Interface edits in an antibody Fv modelled against a CopG family regulator

A tyrosine just past a glycine turn between two helices marks the binding site on the target, a bacterial CopG family transcriptional regulator. Every structure and outcome here is computed, and none has been confirmed by experiment.

Target: MGERKFKQSDYMSLQLMEIESFRMALSHQSEENVSFQDAVVLWIAQGYADEFRTQYMKNKGEAEPATA

Starting Fv: VH: QVQLQQPGADLVRPGVSVKLSCKASGYDFDDYAINWVKQRPGQGLEWIGMIVALRDLVRLSQKFKDKATLTVDKSSSTAYMQLSSPTSEDSAVYYCARIQGGGPRLAYWGQGTLVTVSA VL: DIVLTQSPASLTVSLGQRATISCRASKSPSDERWASTEWYQQKPGQPPKLLIYRASNLQSGIPARFSGSGSRTDFTLTINPVEADDVATYYCQQNYLGPVTFGGGTKLEIK

Co-folded model of the target and the binder:
Amino acid sequence: MGERKFKQSDYMSLQLMEIESFRMALSHQSEENVSFQDAVVLWIAQGYADEFRTQYMKNKGEAEPATA
Amino acid sequence: QVQLQQPGADLVRPGVSVKLSCKASGYDFDDYAINWVKQRPGQGLEWIGMIVALRDLVRLSQKFKDKATLTVDKSSSTAYMQLSSPTSEDSAVYYCARIQGGGPRLAYWGQGTLVTVSA
Amino acid sequence: DIVLTQSPASLTVSLGQRATISCRASKSPSDERWASTEWYQQKPGQPPKLLIYRASNLQSGIPARFSGSGSRTDFTLTINPVEADDVATYYCQQNYLGPVTFGGGTKLEIK
Repeated sequence: MGERKFKQSDYMSLQLMEIESFRMALSHQSEENVSFQDAVVLWIAQGYADEFRTQYMKNKGEAEPATA
Repeated sequence: QVQLQQPGADLVRPGVSVKLSCKASGYDFDDYAINWVKQRPGQGLEWIGMIVALRDLVRLSQKFKDKATLTVDKSSSTAYMQLSSPTSEDSAVYYCARIQGGGPRLAYWGQGTLVTVSA
Repeated sequence: DIVLTQSPASLTVSLGQRATISCRASKSPSDERWASTEWYQQKPGQPPKLLIYRASNLQSGIPARFSGSGSRTDFTLTINPVEADDVATYYCQQNYLGPVTFGGGTKLEIK
């Protein structure tokens, strides 16, 4: 029960879906189309990438690596 | 480890643009936005905007759209905020700040630069 | 844009008592996944210090007598028990998709 299999393809697929949702929200807020490239940069720089990884690891039962 | 270094004070003549600096260290400068926050004496905090060095992405508060220009120098890991046409209303402490990973919490702050616009 | 209203503007309590500070957002974010509310302490001459993030999470190094609660538009910072070191101004903050809004602040004093 305490060990879960991490699949890189599931992680990437789920993250890309979340980034697209984020991009749509950004575009709605600015009333302009935000490119996926810009959304990825903002996703990382505003801490959502780190947050997604932490939440994904919790859901799969894996320990989150310590970050500064 | 993560540090944001700001000069303590800057005396500015009215109408002469000033460029405030925020030197980052202890992390990859491209990975996090630098946020700028204004605080007038005895007043609250106002968010000015943020810049991400990767792709030079700038998000500005509408209030500061025509007042502040955000830039970076990636080679020196330094963010800049230029105040155009300073008036006495621009006299304030200006902070730079960065999130700590795991969400948009501003955990790292510079000591602030006190800008005084002389009469 | 979201406006954050803090109440009270100032608060005087006795040592050992509970202090409660309220923060209300003018509207609910369209997509709460991208919203987050923080609390900061600021003493004169110092930058703000993060206390609570994502409404209720205690920042590392902050005493457990600080706690946060709330969701959507109504958020509360609680200090229990209040100690002399807690004399400061407290700010709530909301981040939505990157842009940040601060509340007007609450000054805490001890009688």

Numbering is sequential along each chain. Binder residues are marked VH or VL, and unmarked residues belong to the target. Initially, VL W34 lies against that tyrosine, Y48, and against S21, F22 and W43, while CDR-H2 covers the helix bearing D38, V41, L42 and A45. Each mutant is built on the best design so far, called the template.

For VH A33S/R55Y with VL L97V, predicted binding suffers greatly. VH Y55 still hydrogen-bonds to Q37 but cannot replace the arginine's salt bridge to D38. VH S33 and VL V97 keep their partners, so the lost charge is a plausible cause, though it is not isolated.

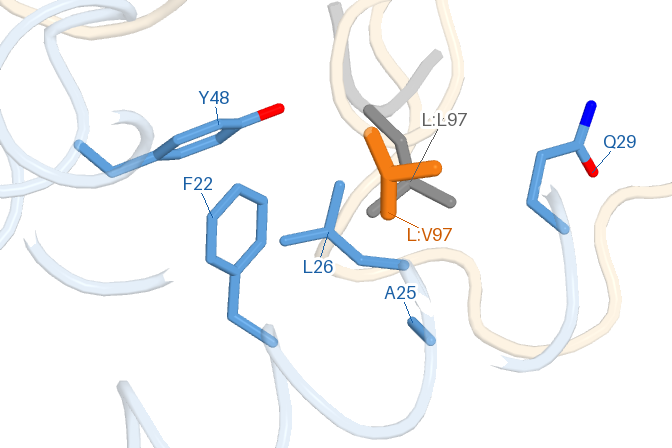
VL L97V beside F22, A25, L26 and Q29, with the old side chain gray, the new one orange and target residues blue. Each close-up shows one of several predicted models, with close polar atoms joined by dashes; the description keeps to bonds found in a majority of the models.

The mutant combining VH L54F and VL R33N is predicted to bind about as well as the template. VH F54 stays on V41, while VL N33 gives up the E18 salt bridge and only grazes Q55. The pose shifts, and new contacts with L42 and Q46 may offset lost hydrogen bonds to Q37, G47 and D50. Neither edit is kept.

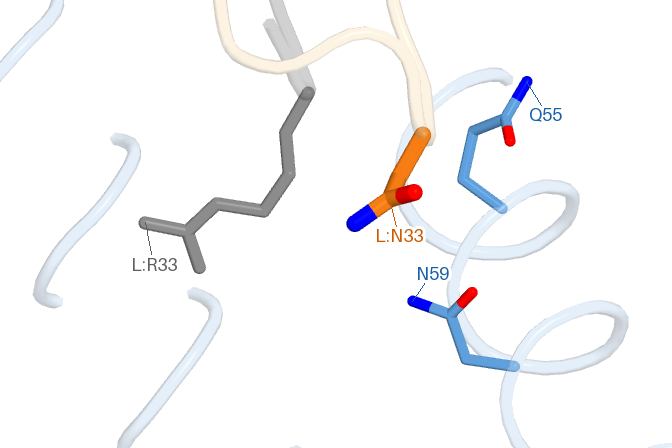
VL R33N near target Q55 and N59, with the old binder laid onto the new pose.

With VH V52I/R55P/L57H in place, predicted binding falls. VH I52 loses V41, VH P55 forfeits the bonds to Q37 and D38, and VH H57 holds V41 without reaching D38 or L42. Together they appear to loosen the grip of CDR-H2 on this helix.

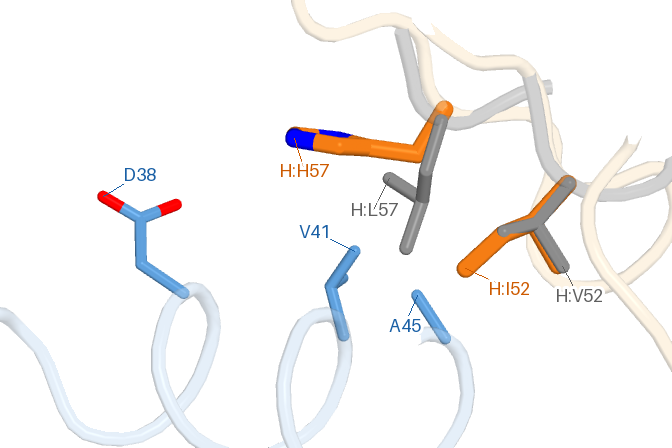
VH V52I/L57H near D38, V41 and A45, with the old binder laid onto the new pose.

When VH L57I/I99V is modelled, the complex is stabilized, and this mutant becomes the template. VH I57 still covers D38, V41 and L42, and VH V99 still meets Q46. Elsewhere, VH P104 settles against Y48 and VL R33 hydrogen-bonds to S21. A subtly better fit is possible, but the edited residues' own contacts do not explain the gain.

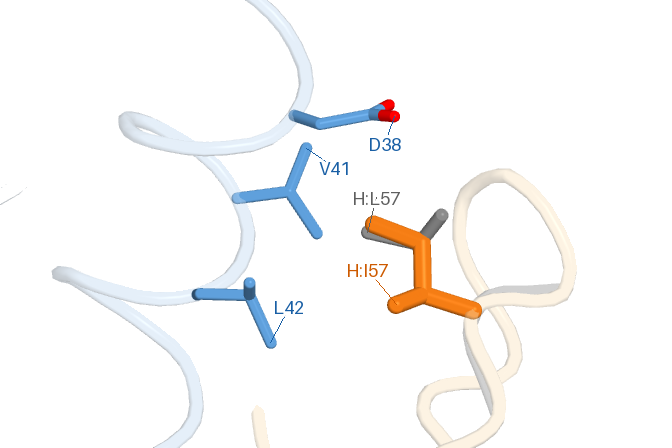
VH L57I against D38, V41 and L42.

VH P104F with VL R33S shows a large loss in predicted affinity. VH F104 rests on Q46, whereas the proline lay on Y48, and VL S33 loses both E18 and S21. Because the E18 salt bridge was lost earlier without a net penalty, replacing the rigid proline may matter more.

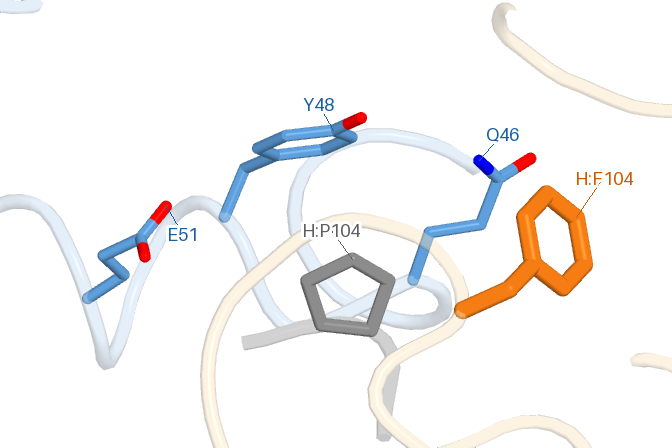
VH P104F among Q46, Y48 and E51.

VH Y32E/P104M amounts to a predicted downgrade in binding. VH E32 loses the tyrosine's hydrogen bond to D50, an acid likely to repel it. VH M104, like the phenylalanine before it, trades Y48 for Q46, and backbone bonds to A45 and G47 disappear.

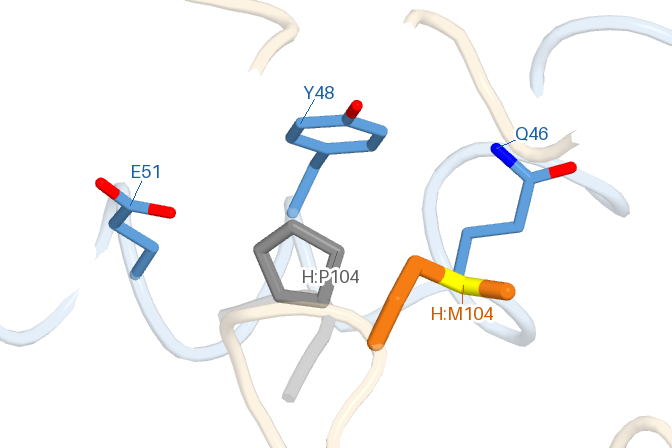
VH P104M among Q46, Y48 and E51.

For VH R105W with VL W34F/P99L, predicted binding improves, and all three edits enter the template. VH W105 lies against E51, where the arginine had no lasting contact. The smaller ring of VL F34 keeps the tryptophan's partners and adds A25, while VL L99 stays on Q29. Better packing may explain the gain, but no single edit can be credited.

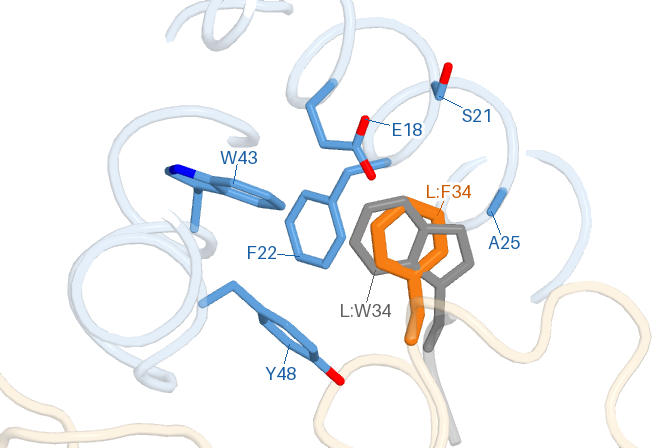
VL W34F beside S21, F22, A25, W43 and Y48.

Built from this new template, the VH D31G/Y32S/I57L mutant is predicted to be the weaker binder. VH G31 remains at the margin, and VH L57 keeps the isoleucine's partners. The likeliest cost is at VH S32, which neither bonds to D50 nor lies against it as the longer tyrosine does.

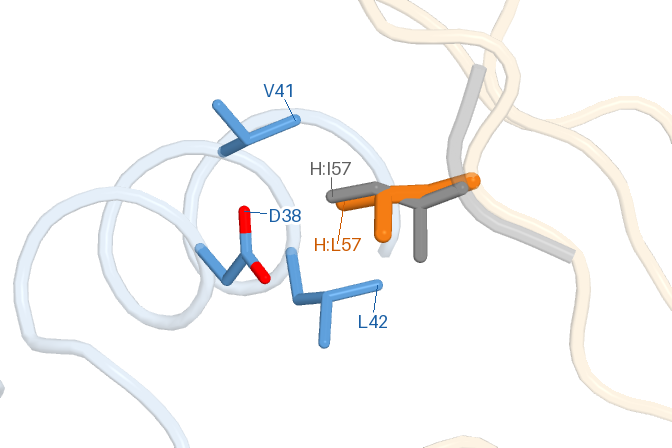
VH I57L against D38, V41 and L42.

With VH A33R/L54R and VL S60A in place, predicted binding falls sharply. VH R33 keeps the backbone bond to A45 and extends onto Q46, VH R54 stays on V41, and VL position 60 remains off the interface. VH M50 loses Q46 and VH V52 loses V41, suggesting that the long, charged side chains disturb their neighbours.

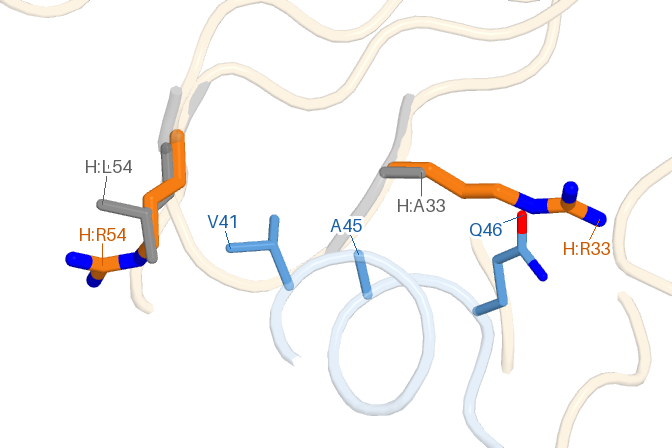
VH A33R/L54R near V41, A45 and Q46.

When VH Y32G/A33I with VL L97N is modelled, the complex is strongly destabilized. No reliable pose emerges, so the new contacts are unknown. The edits remove the ring that meets D50, add bulk beside A45, and put a polar amide where leucine covers the nonpolar F22, A25 and L26.

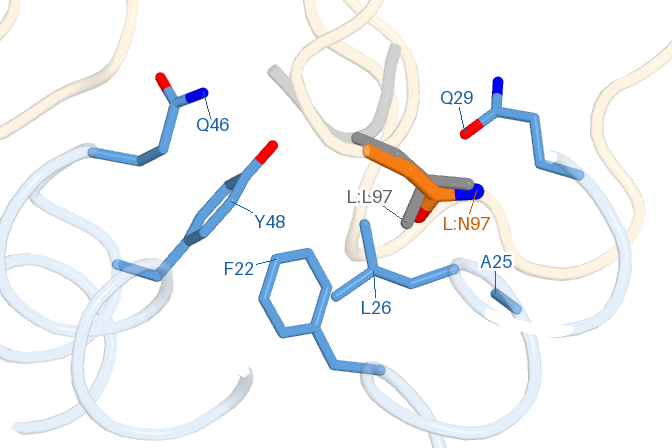
VL L97N with F22, A25, L26 and Q29.

VH Y32P/G102S/G103Y brings a large loss in computed affinity. VH P32 leaves D50, and the adjacent VH A33 loses its hold on A45. VH S102 gains a backbone bond to G47, but VH Y103, like the glycine it replaces, only skims the turn. Both loops may be distorted.

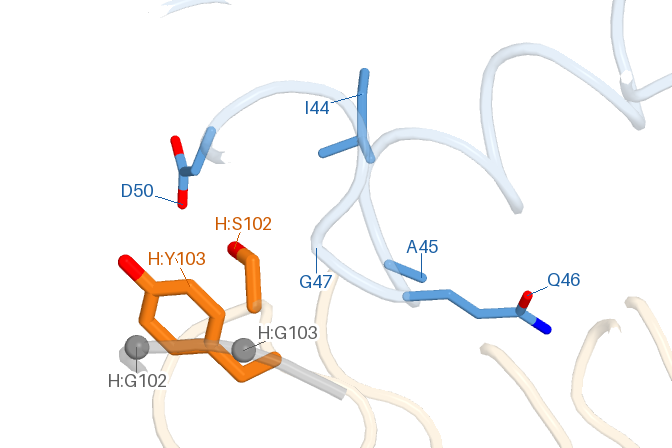
VH G102S/G103Y near Q46, G47 and D50, with the old binder laid onto the new pose.

VH A33L/G102H is a severe downgrade in predicted binding. VH L33 reaches Q46 but loses the backbone bond to A45, and VH H102 remains peripheral. As with arginine at VH position 33, VH M50 and VH V52 lose contacts, which suggests crowding.

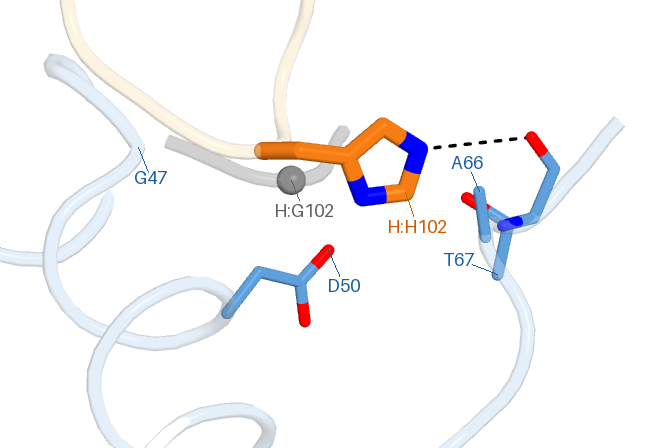
VH G102H near G47 and D50.

For VH D31Y with VL G98N, predicted binding suffers. Two previously marginal positions now engage, VH Y31 with I44 and VL N98 with Q46. However, VH Y32 leaves D50 and VH R59 leaves L42, so the added contacts seem to displace more useful ones.

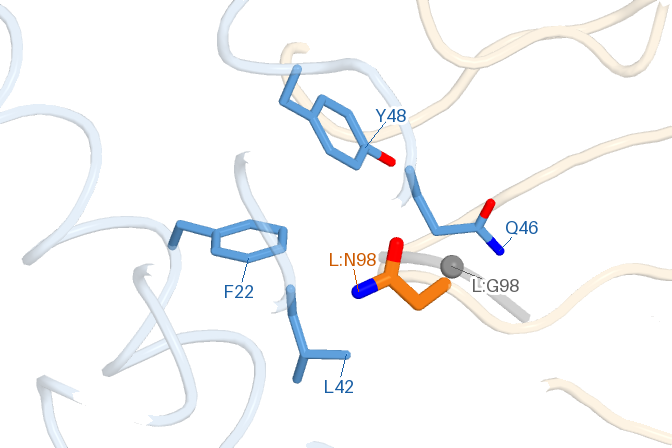
VL G98N among F22, L42, Q46 and Y48.

The mutant carrying VH G103Q and VL G98A/L99A is predicted to bind far more weakly than the template. VH Q103 makes only glancing contact, as the glycine does. VL A98 gains backbone bonds to Q46 and Y48, but VL A99 loses Q29 and VL F34 loses A25. Lost packing or a less flexible CDR-H3 could be responsible.

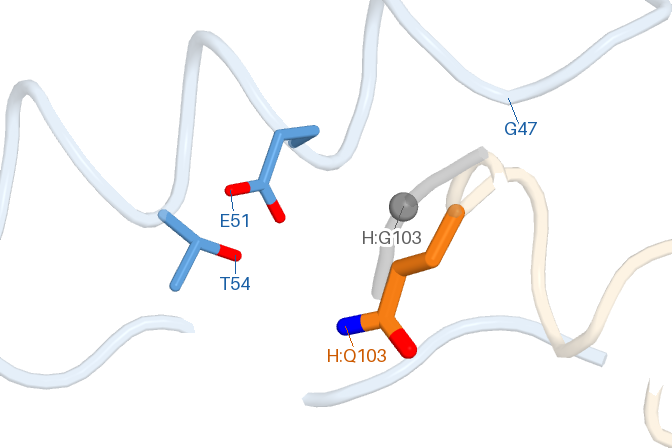
VH G103Q near G47, E51 and T54.

With VH R59Q/G103H and VL L99T in place, expected binding drops steeply. VH Q59 keeps the hydrogen bond to Q46 but loses Q29 and L42, and the shorter VL T99 scarcely reaches Q29. VH H103 adds no firm contact, while VH Y32 releases D50. The hold appears to slacken on both sides of the site.

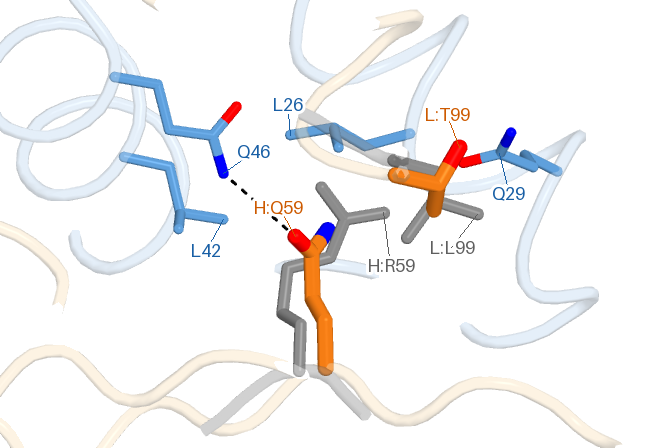
VH R59Q and VL L99T among L26, Q29, L42 and Q46.

When VH Y32F/G103L with VL F34S is modelled, the complex is greatly destabilized, and its pose is too uncertain to read. The edits remove the hydroxyl available to D50, replace a flexible glycine and take away the ring against F22, W43 and Y48. Any of these could contribute.

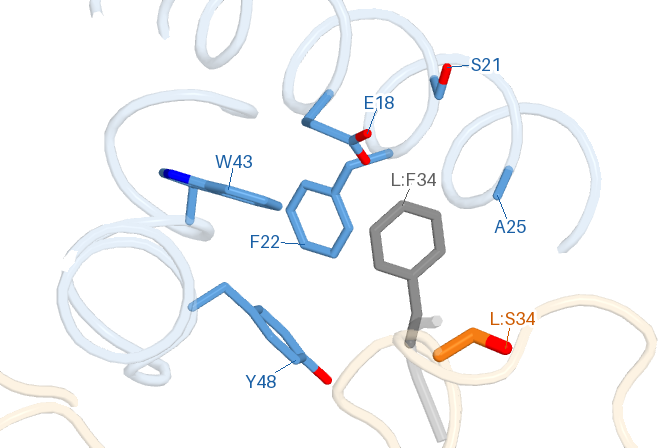
VL F34S with S21, F22, A25, W43 and Y48.

VH I57L with VL F34Y gives essentially no change in predicted affinity, and the template stands. VH L57 keeps the same partners. VL Y34 loses S21 and W43 but hydrogen-bonds to the F22 backbone and still lies against F22, A25 and Y48, apparently an even trade.

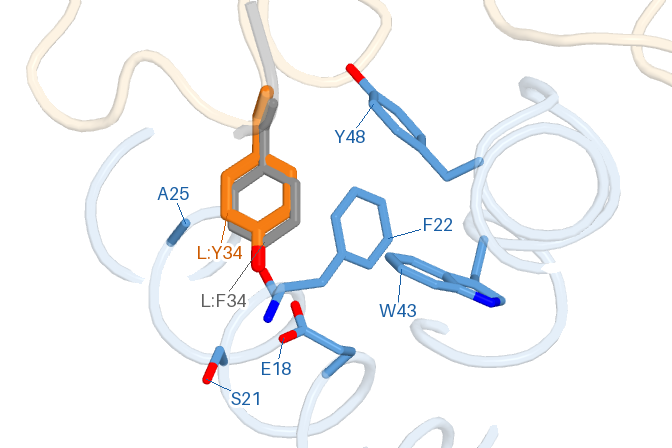
VL F34Y beside S21, F22, A25, W43 and Y48.

The best design overall carries VH L57I/I99V/R105W and VL W34F/P99L. Its interface is modelled with confidence, and it is predicted to bind far better than the starting Fv.

Final Fv: VH: QVQLQQPGADLVRPGVSVKLSCKASGYDFDDYAINWVKQRPGQGLEWIGMIVALRDIVRLSQKFKDKATLTVDKSSSTAYMQLSSPTSEDSAVYYCARVQGGGPWLAYWGQGTLVTVSA VL: DIVLTQSPASLTVSLGQRATISCRASKSPSDERFASTEWYQQKPGQPPKLLIYRASNLQSGIPARFSGSGSRTDFTLTINPVEADDVATYYCQQNYLGLVTFGGGTKLEIK

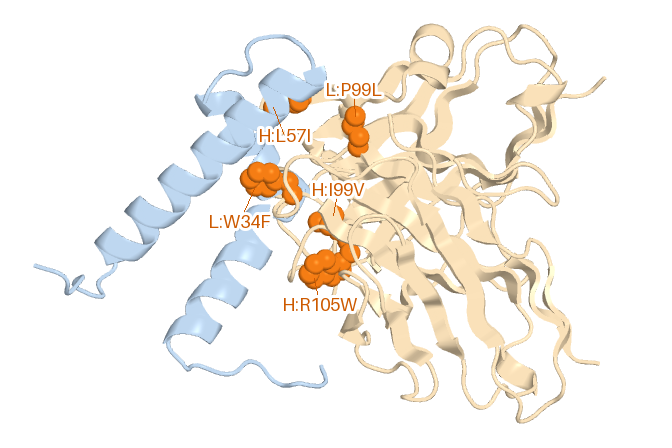
The final complex, with the target pale blue, the binder pale orange and side chains that differ from the start as orange spheres.

The predictions favor nonpolar cover over two patches of this target. Around F22, A25 and Y48, they favor an aromatic ring at VL 34, either phenylalanine or tyrosine, with leucines at VL 97 and VL 99 extending the cover to Q29. Along V41, L42 and A45, they favor aliphatic side chains such as VH V52 and isoleucine or leucine at VH 57. VH V99, VH P104 and VH W105 continue the packing from Q46 to E51. Polar anchors complete the interface: VH Y32 to D50, VH R55 to D38, and VH R59 to Q29 and Q46.

Near the turn from A45 to G47, the predictions favor small residues, namely alanine at VH 33 and glycine at VH 102, VH 103 and VL 98. They disfavor added bulk there, replacement of VH Y32 or VH P104, and loss of the CDR-H2 arginines. Because every mutant combines edits, each of these preferences remains an inference.